# Editing a nanobody against a pentapeptide repeat protein

The target is a pentapeptide repeat-containing protein from the Rhizobium/Agrobacterium group: MQCCSPAKPLVMTCYPKPHNIRERYAAGERHFADLDDDDDCYYDLTGADLRGAVFCGSRFIGDFTNANLEGADFSGCPIKTSIFTGAKLANATFYQASICGTNFLGADLRGANFLEADYYGYRFKSGDLPDH

The starting binder is a nanobody (VHH): QVQLQESGGGLVQAGGSLRLSCAASGTKFIIILMGWYRQAPGKEREFVAAILRSGSTNYADSVKGRFTISRDNAKNTVYLQMNSLKPEDTAVYYCAVFAFDGVDLQAYEYWGQGTQVTVSS

Modelled complex:
């Protein structure tokens, strides 16, 4: 069971990682293969415009609260404990992502694909969505 | 802040049935997944079955067709009907609940203390 580790609050033990993802995206970059979850630290991407971004199976933690992620591709990404509260995720894909502890409350998941995503051993079927 | 009350384990002959229950209680939580996991002696804990708030279910291959998970959303209670039990099903069965705290919106795992299921040949 690949993601049975206890979820932990992002705000208690880890500082946001220094990063330039917003600048890279503004400059036209769409593929982010270099992300990591070292020390269980997260990327602060709250409110970011990341439409169509492709995360290339990267293992990372992101705070995407209220981000625009329409059409974004999280396929194969281990992103446990990430936050998507209020995010725009229409037509995004989480195909085969590992999403234990990931929060989608208030997110727009119209057309989102969670096929074969893993949530504490629950493997999503076609058309399944997490609570949002 | 979630408390789990498990029941229904015990000793049963091969081919028999048991029904496990797990009631979740507490305040200010949003339950998103309820499930059953088991651990046999000398083995790692493994997924058995889980059910989303929507009613969608998923089963480990080893129990598919024999076990049925269901939930009562009004009571925050999950059930596991275990039919056609085999000695290989012998394990401690843990209820688990994966929920958001309604205040800080963080994800939390809550685990029951476990109930022994023993299937004799």
């Amino acid at each position: 069971m690949q993601c049975c580790s206890p979820a932990k609050p992002l705000v208690m033990t880890c500082y946001p990682k220094p990063h330039n993802i917003r600048e890279r995206y503004a400059a036209g970059e769409r593929h982010f293969a270099d992300l990591d979850d070292d020390d269980d630290c997260y990327y602060d991407l709250t409110g970011a415009d990341l439409r169509g971004a492709v995360f290339c199976g990267s293992r990372f933690i992101g705070d995407f609260t209220n981000a625009n992620l329409e059409g974004a591709d999280f396929s194969g990404c281990p992103i446990k404990t990430s936050i998507f509260t209020g995010a725009k995720l229409a037509n995004a894909t989480f195909y085969q992502a590992s999403i234990c502890g990931t929060n989608f409350l208030g997110a727009d998941l119209r057309g989102a694909n969670f096929l074969e995503a893993d949530y504490y051993g629950y493997r999503f079927k076609s058309g399944d969505l997490p609570d949002h | 802040q979630v408390q789990l009350q498990e029941s229904g384990g015990g000793l049963v002959q091969a081919g028999g049935s048991l029904r496990l229950s797990c009631a979740a209680s507490g305040t200010k939580f949003i339950i998103i997944l309820m499930g059953w996991y088991r651990q046999a002696p000398g083995k790692e804990r493994e997924f058995v079955a889980a059910i989303l708030r929507s009613g969608s279910t998923n089963y480990a291959d080893s129990v598919k067709g024999r076990f049925t998970i269901s939930r009562d959303n009004a009571k925050n209670t999950v059930y596991l009907q275990m039919n056609s039990l085999k000695p290989e099903d012998t394990a401690v069965y843990y209820c688990a609940v994966f929920a958001f705290d309604g205040v800080d919106l963080q994800a939390y795992e809550y685990w029951g203390q476990g109930t022994q299921v023993t299937v004799s040949s």

The site centres on the target's Tyr119, Tyr120 and Tyr122, whose rings offer broad surfaces for packing. It extends to a loop carrying Lys125, Asp128 and Asp131, and to another at Gly101 to Asn103. In the starting design, the binder's CDR1 and framework meet the tyrosines, CDR2 runs from Tyr122 to the charged loop, and CDR3 reaches Tyr120, the Gly101 loop and the target's N-terminal segment.

Everything said here about binding, structures and outcomes alike, comes from computation rather than measurement. Residues are numbered sequentially along each chain, not by an antibody scheme. Each candidate is made from the incumbent, the best design so far, and compared with it.

Candidate 1. Changing Glu109 to Leu in CDR3 makes predicted binding far weaker. The glutamate lies against the target's Pro6 and Tyr120, whereas the leucine variant cannot be placed on the target with confidence. A polar or charged side chain may be needed here, but there are no reliable new contacts to test that inference. The starting design remains the incumbent.

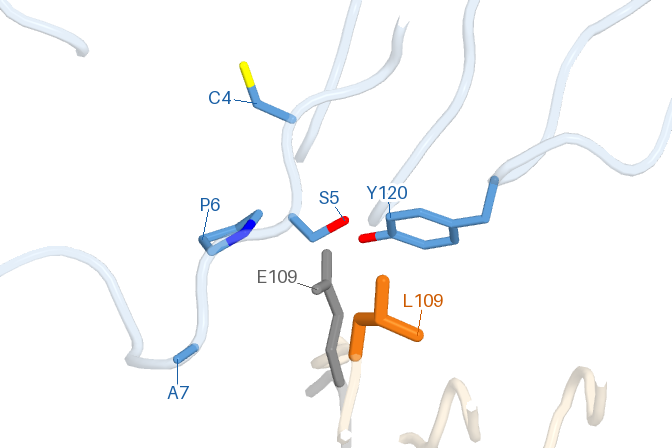
Glu109 to Leu is shown with the old side chain in gray, the new one in orange and target residues, including Pro6 and Tyr120, in blue. Here and below, any dashes link polar atoms that lie close in one sampled model; a bond that most other predictions lack is treated as absent in the text.

Candidate 2. Leu52 to Phe in CDR2, together with Gln106 to Arg in CDR3, gives a better predicted binder. Leu52 touches only the target's Tyr122, while the larger phenylalanine also reaches Tyr119, Phe124, Pro130 and Asp131. Binder residue 106 moves from target Pro9 to Val11. The binder's Arg53 and Ser54 gain hydrogen bonds to target Asp131, and its Thr57 backbone gains one to Tyr122, though Ile32, Ala50 and Arg53 give up some packing. A ring settling among aromatic neighbours is a plausible explanation, but the paired edits cannot be credited separately. Both are carried forward.

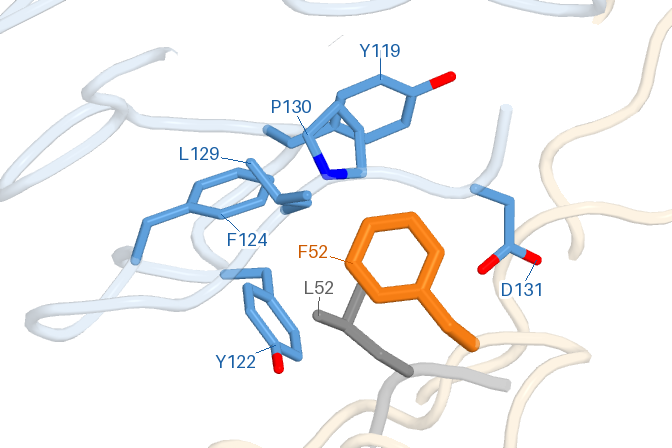
Leu52 to Phe is shown among the target's Tyr119, Tyr122, Phe124, Pro130 and Asp131.

Candidate 3. With Thr57 to Ala in CDR2, predicted binding is stronger. Threonine uses its backbone to hydrogen bond with the target's Tyr122 and Lys125, and alanine keeps only the bond to Lys125. Nearby, binder Asn58 gains packing against that lysine and binder Arg53 against target Asp131, while Ser54 loses its bond to the aspartate. The smaller side chain may let CDR2 settle differently, although these mixed changes give no clear cause. This candidate becomes the incumbent.

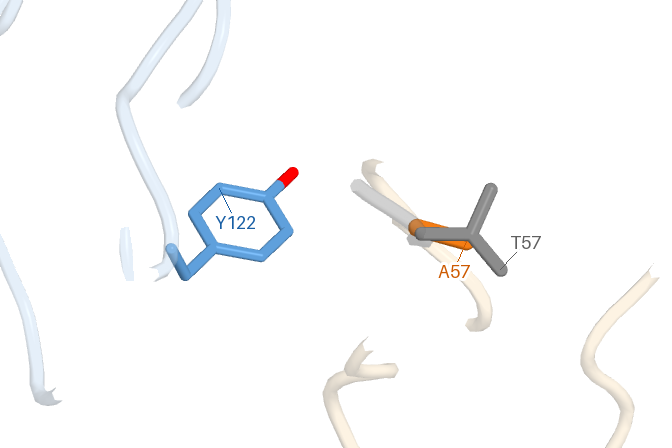
Thr57 to Ala is shown beside the target's Tyr122.

Candidate 4. Phe100 to Asn in CDR3 yields a poorer predicted binder. The ring lies across the target's Gly101, Thr102 and Asn103, but asparagine reaches only Asn103. Binder Leu105 gains contact with target Thr85, while Ile32 and Arg53 lose contacts with target Asp131, including the arginine's salt bridge. A small polar group probably cannot replace a broad ring over this loop, and the edit is dropped.

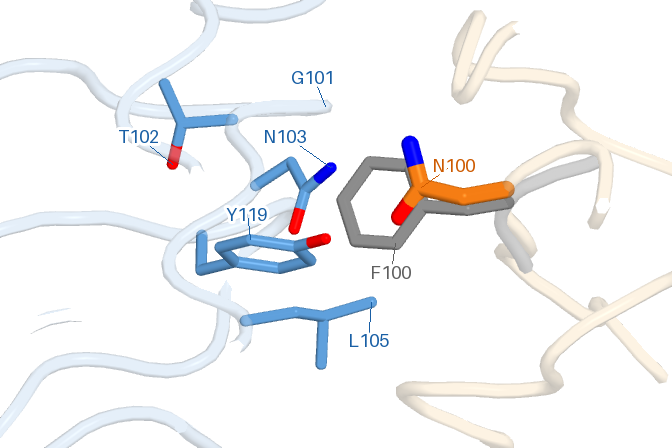
Phe100 to Asn appears with target residues including Gly101, Thr102 and Asn103.

Candidate 5. After Ala50 to Phe in CDR2, predicted binding is much weaker. Alanine rests against the target's Tyr122, and phenylalanine reaches Tyr119 and Tyr120 as well, but the binder shifts on the target. New polar contacts form, including a salt bridge from binder Asp61 to target Lys125, while Ile30, Ile32 and Leu33 in CDR1 all lose packing. The ring seems to make room for itself at its neighbours' expense. Ala50 stays.

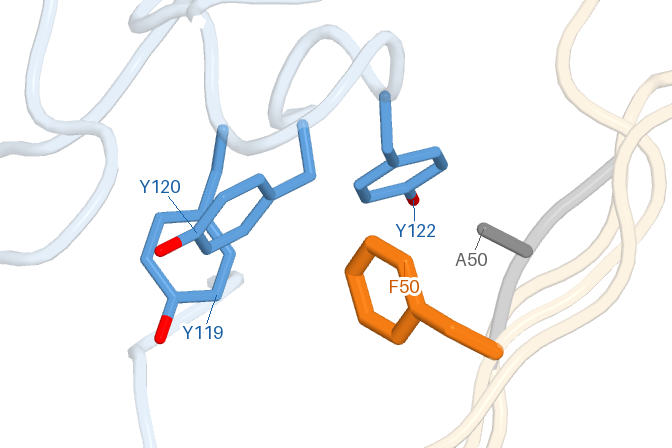
Ala50 to Phe is shown with the target's Tyr119, Tyr120 and Tyr122.

Candidate 6. Editing the binder's Leu105 to Ile in CDR3 weakens predicted binding. Leucine only grazes the target's Thr85 and Asn103, whereas isoleucine sits against Ile83. Binder Ile32 gains contact with the target's own Leu105, and binder Arg53 loses packing on Asp131. These exchanges do not explain the result, though branching closer to the backbone might suit the loop less well. The leucine is kept.

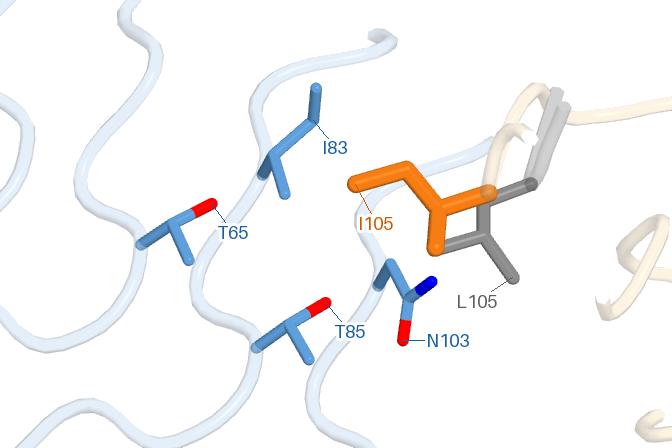
The binder's Leu105 to Ile edit is drawn with target Thr65, Ile83, Thr85 and Asn103.

Candidate 7. Phe98 to Tyr in CDR3 makes a poorer predicted binder. Either ring lies against the target's Tyr120, so the contacts leave the difference unexplained. One possibility is that the added hydroxyl gives up contact with water without finding a hydrogen bond partner in return. The incumbent stands.

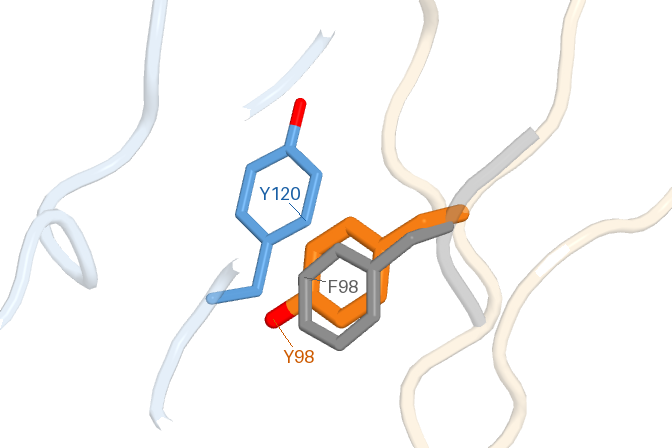
Phe98 to Tyr is shown next to the target's Tyr120.

Candidate 8. Ser56 to Met in CDR2 leaves predicted binding about the same. Serine hardly reaches the target's Tyr122, while the longer methionine lies against both Tyr122 and Asp128. However, binder Phe52 loses contact with target Pro130 and Asp131, and the Arg53 backbone loses its bond to that aspartate. Gains and losses may cancel, and the edit is not adopted.

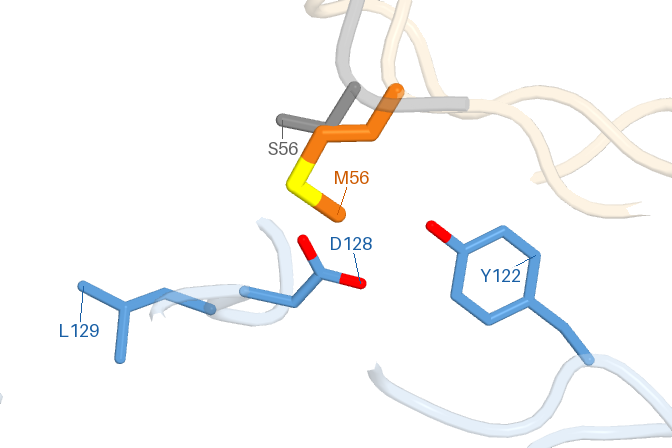
Ser56 to Met appears with the target's Tyr122, Asp128 and Leu129.

Candidate 9. Arg106 to Leu in CDR3 gives a comparable predicted binder. Arginine rests on the target's Leu10, whereas leucine merely brushes Pro9 and Leu10, and binder Ile32 picks up target Tyr119. Removing the charge has little effect, which suggests that the interface depends little on this side chain. Arg106 remains in the incumbent.

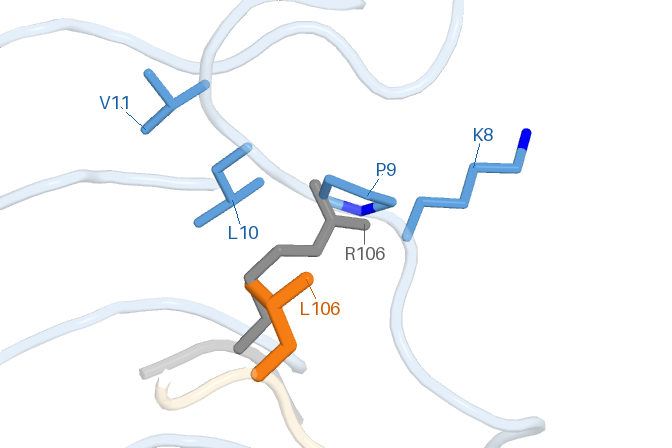
Arg106 to Leu is shown along the target's Lys8, Pro9, Leu10 and Val11.

Candidate 10. Combining Leu33 to Val in CDR1 with Asn58 to Gln in CDR2 produces a far poorer predicted binder. Leu33 touches all three central target tyrosines. Asn58 lies against target Tyr122 and Lys125 and hydrogen bonds to the backbone of Arg123. The variant has no dependable modelled position on the target. Valine may be too short to span the rings, or glutamine too long to place its amide, but either edit or both could be responsible. Neither is kept.

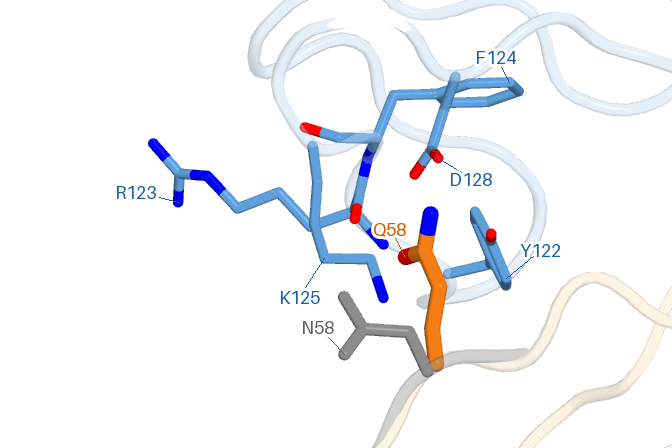
Asn58 to Gln, with the variant laid onto the incumbent's pose, is shown near target Tyr122, Arg123 and Lys125.

Candidate 11. With Ile32 to Pro in CDR1, predicted binding is weaker. Both side chains touch the target's Asp131, so the contacts offer no explanation. Proline restricts the backbone and lacks an amide hydrogen, which may disturb CDR1 while offering the aspartate no polar partner. The incumbent is unchanged.

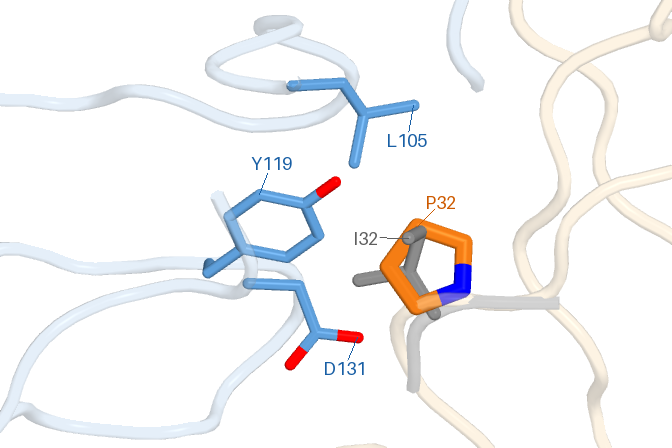
Ile32 to Pro is drawn with the target's Leu105, Tyr119 and Asp131.

Candidate 12. Ile32 to Ser makes predicted binding stronger. Where isoleucine puts hydrocarbon against the target's charged Asp131, serine forms a hydrogen bond, which is probably the better chemical match. In CDR3, Phe100 gains contact with target Leu105, and the binder's Leu105 settles against target Ile83 and Thr85. The improvement comes despite the loss of the salt bridge from binder Arg53 to Asp131. Ser32 joins the incumbent.

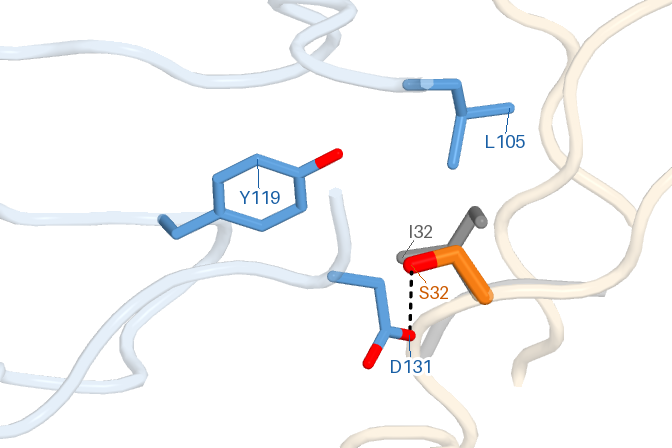
Ile32 to Ser is drawn with the target's Leu105, Tyr119 and Asp131.

Candidate 13. At the same position, Ser32 to Phe gives a much poorer predicted binder. The hydrogen bond to the target's Asp131 gives way to packing against Tyr119, Tyr120 and Asp131. Binder Ala50 gains contact with target Tyr122, but Leu33 loses it, Ile30 leaves target Leu105, and the Ser54 backbone loses its bond to Asp131. A bulky ring appears to crowd a place that suits a small polar group. Serine is retained.

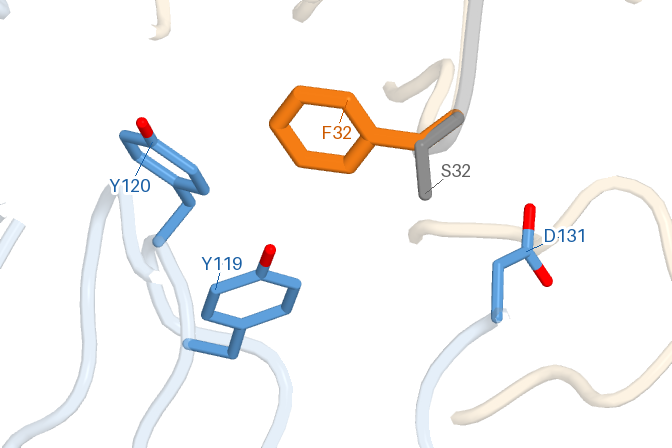
Ser32 to Phe is shown with the target's Tyr119, Tyr120 and Asp131.

Candidate 14. Phe100 to Ile in CDR3 greatly weakens predicted binding. Isoleucine still touches the target's Asn103 and Leu105 but no longer covers Gly101 and Thr102. The binder's Leu105 also loses target Ile83 and Thr85, and its Leu33 loses Tyr120. Since polar asparagine and nonpolar isoleucine both fall short, the ring's reach and flat shape probably matter beyond its hydrophobicity. Phe100 stays.

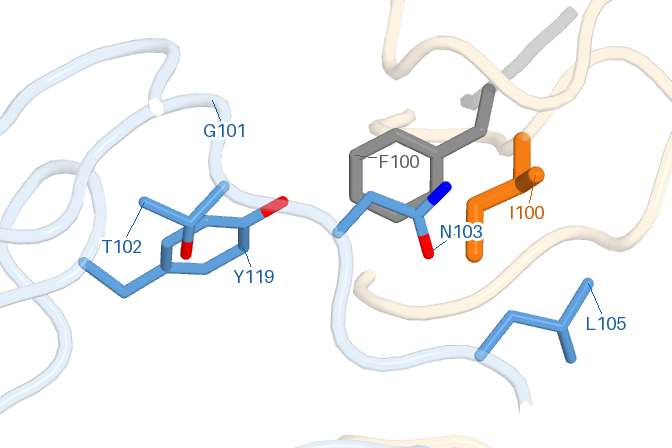
Phe100 to Ile appears with target residues including Gly101, Thr102, Asn103 and Leu105.

Candidate 15. After Tyr108 to Phe in CDR3, predicted binding is essentially unchanged. The tyrosine has no consistent target contact in the incumbent. Phenylalanine meets the target's Pro9, while binder Leu105 loses target Ile83. The hydroxyl seems dispensable, but removing it brings no clear benefit, so the incumbent keeps Tyr108.

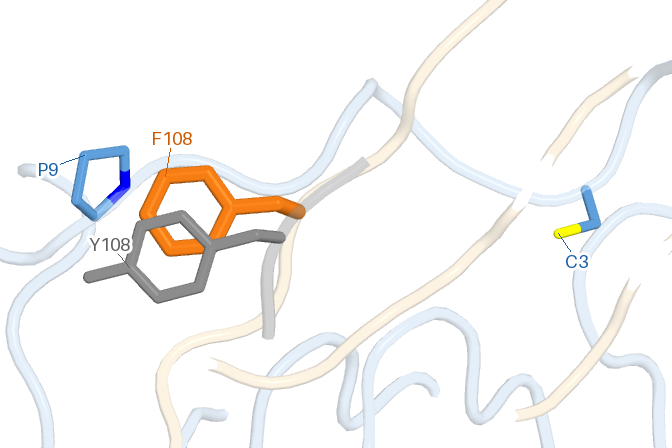
Tyr108 to Phe is shown with the target's Cys3 and Pro9.

Candidate 16. Ser54 to Asn in CDR2 gives about as good a predicted binder as the incumbent. Asparagine preserves the backbone hydrogen bond to the target's Asp131 and adds side-chain bonds to Asp131 and the backbone of Leu129. The binder's Ala57 backbone also gains a bond to target Tyr122. Such bonds may do little more than replace those made with water, and the edit is not carried forward.

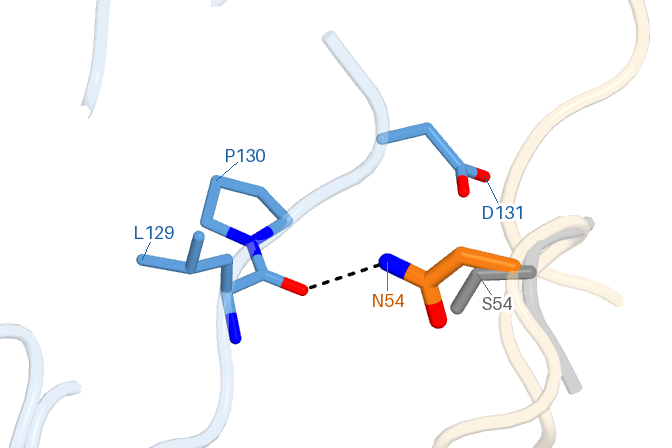
Ser54 to Asn is shown beside the target's Leu129, Pro130 and Asp131.

Candidate 17. Changing Ser32 to Asn in CDR1 leaves predicted binding weaker. Asparagine hydrogen bonds to the target's Tyr119 instead of Asp131, and binder Ala50 gains contact with target Tyr122. Polarity alone seems insufficient: of the residues tried here, only serine bonds to the aspartate, and it fares best. It remains in place.

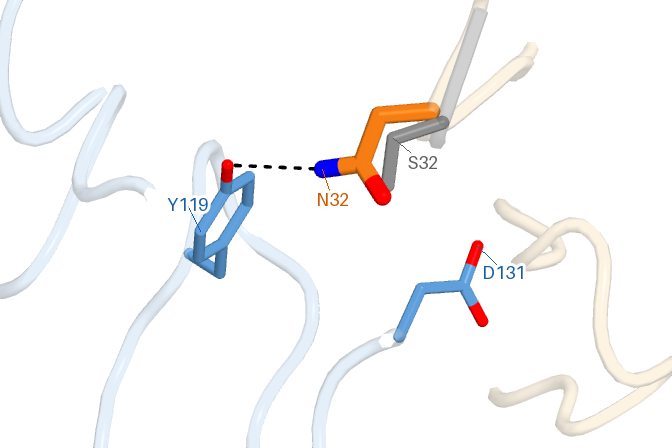
Ser32 to Asn appears with the target's Tyr119 and Asp131.

Candidate 18. With Phe52 to Gly in CDR2, predicted binding is far weaker. The ring's contacts with the target's Tyr119, Tyr122, Phe124 and Pro130 vanish, leaving a faint touch on Asp131, and the binder moves. Its Arg53 and Asp61 form salt bridges with target Asp131 and Lys125, but Leu33 loses target Tyr122, and Ser54 and Ala57 lose backbone hydrogen bonds. The ring probably anchors CDR2 in a way the new charge pairs cannot. The edit is dropped.

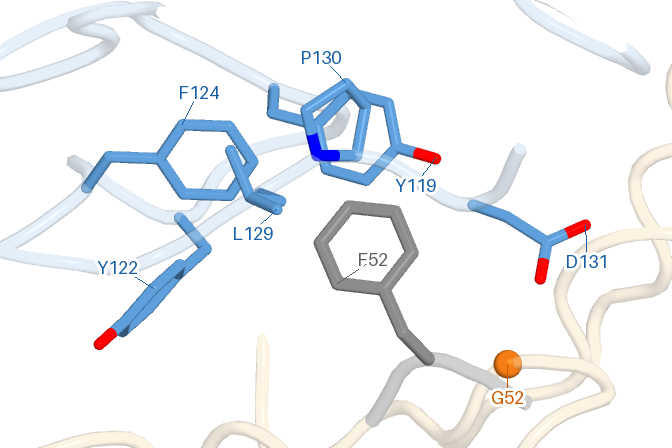
Phe52 to Gly is shown among the target's Tyr119, Tyr122, Phe124, Pro130 and Asp131.

The best design overall is candidate 12, a far better predicted binder than the start, with a confidently modelled interface. It carries Ile32 to Ser, Leu52 to Phe, Thr57 to Ala and Gln106 to Arg.

Its sequence is: QVQLQESGGGLVQAGGSLRLSCAASGTKFIISLMGWYRQAPGKEREFVAAIFRSGSANYADSVKGRFTISRDNAKNTVYLQMNSLKPEDTAVYYCAVFAFDGVDLRAYEYWGQGTQVTVSS

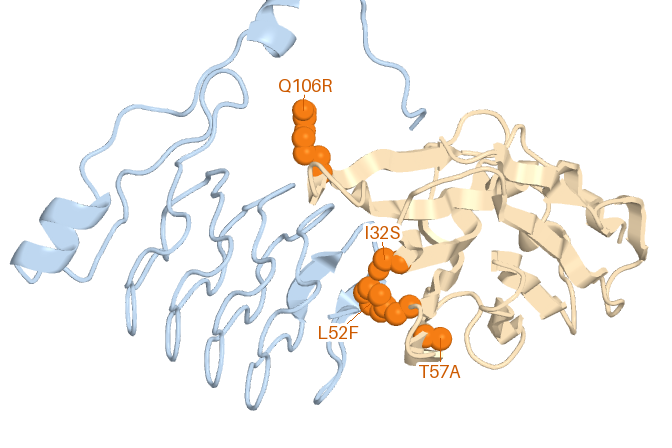
The whole final complex is shown with the target in pale blue, the binder in pale orange and the side chains that differ from the start as orange spheres.

Against this target, the predictions favor phenylalanine at three binder positions: 52 among the target's Tyr119, Tyr122, Phe124 and Pro130, 98 against Tyr120, and 100 across the Gly101 loop. They favor a small hydrogen bond donor, serine, at binder position 32 facing target Asp131. Alanine suits position 57, which makes contact through its backbone, and position 50, where a ring displaces the binder. Leucine is preferred to isoleucine at binder position 105.

The predictions also favor keeping binder Glu109 beside target Tyr120, along with Leu33 on the tyrosines and Asn58 at the target's Arg123 backbone, although those last two are tested only together. The framework's Tyr37 and Phe47 contact target Tyr120 to Tyr122 but are untested. The single edits at binder positions 54, 56, 106 and 108 make little predicted difference. The changes to avoid are removing the rings at 52 or 100, adding a hydroxyl at 98, putting leucine at 109 and adding bulk at 32 or 50, even when the larger side chain touches more of the target.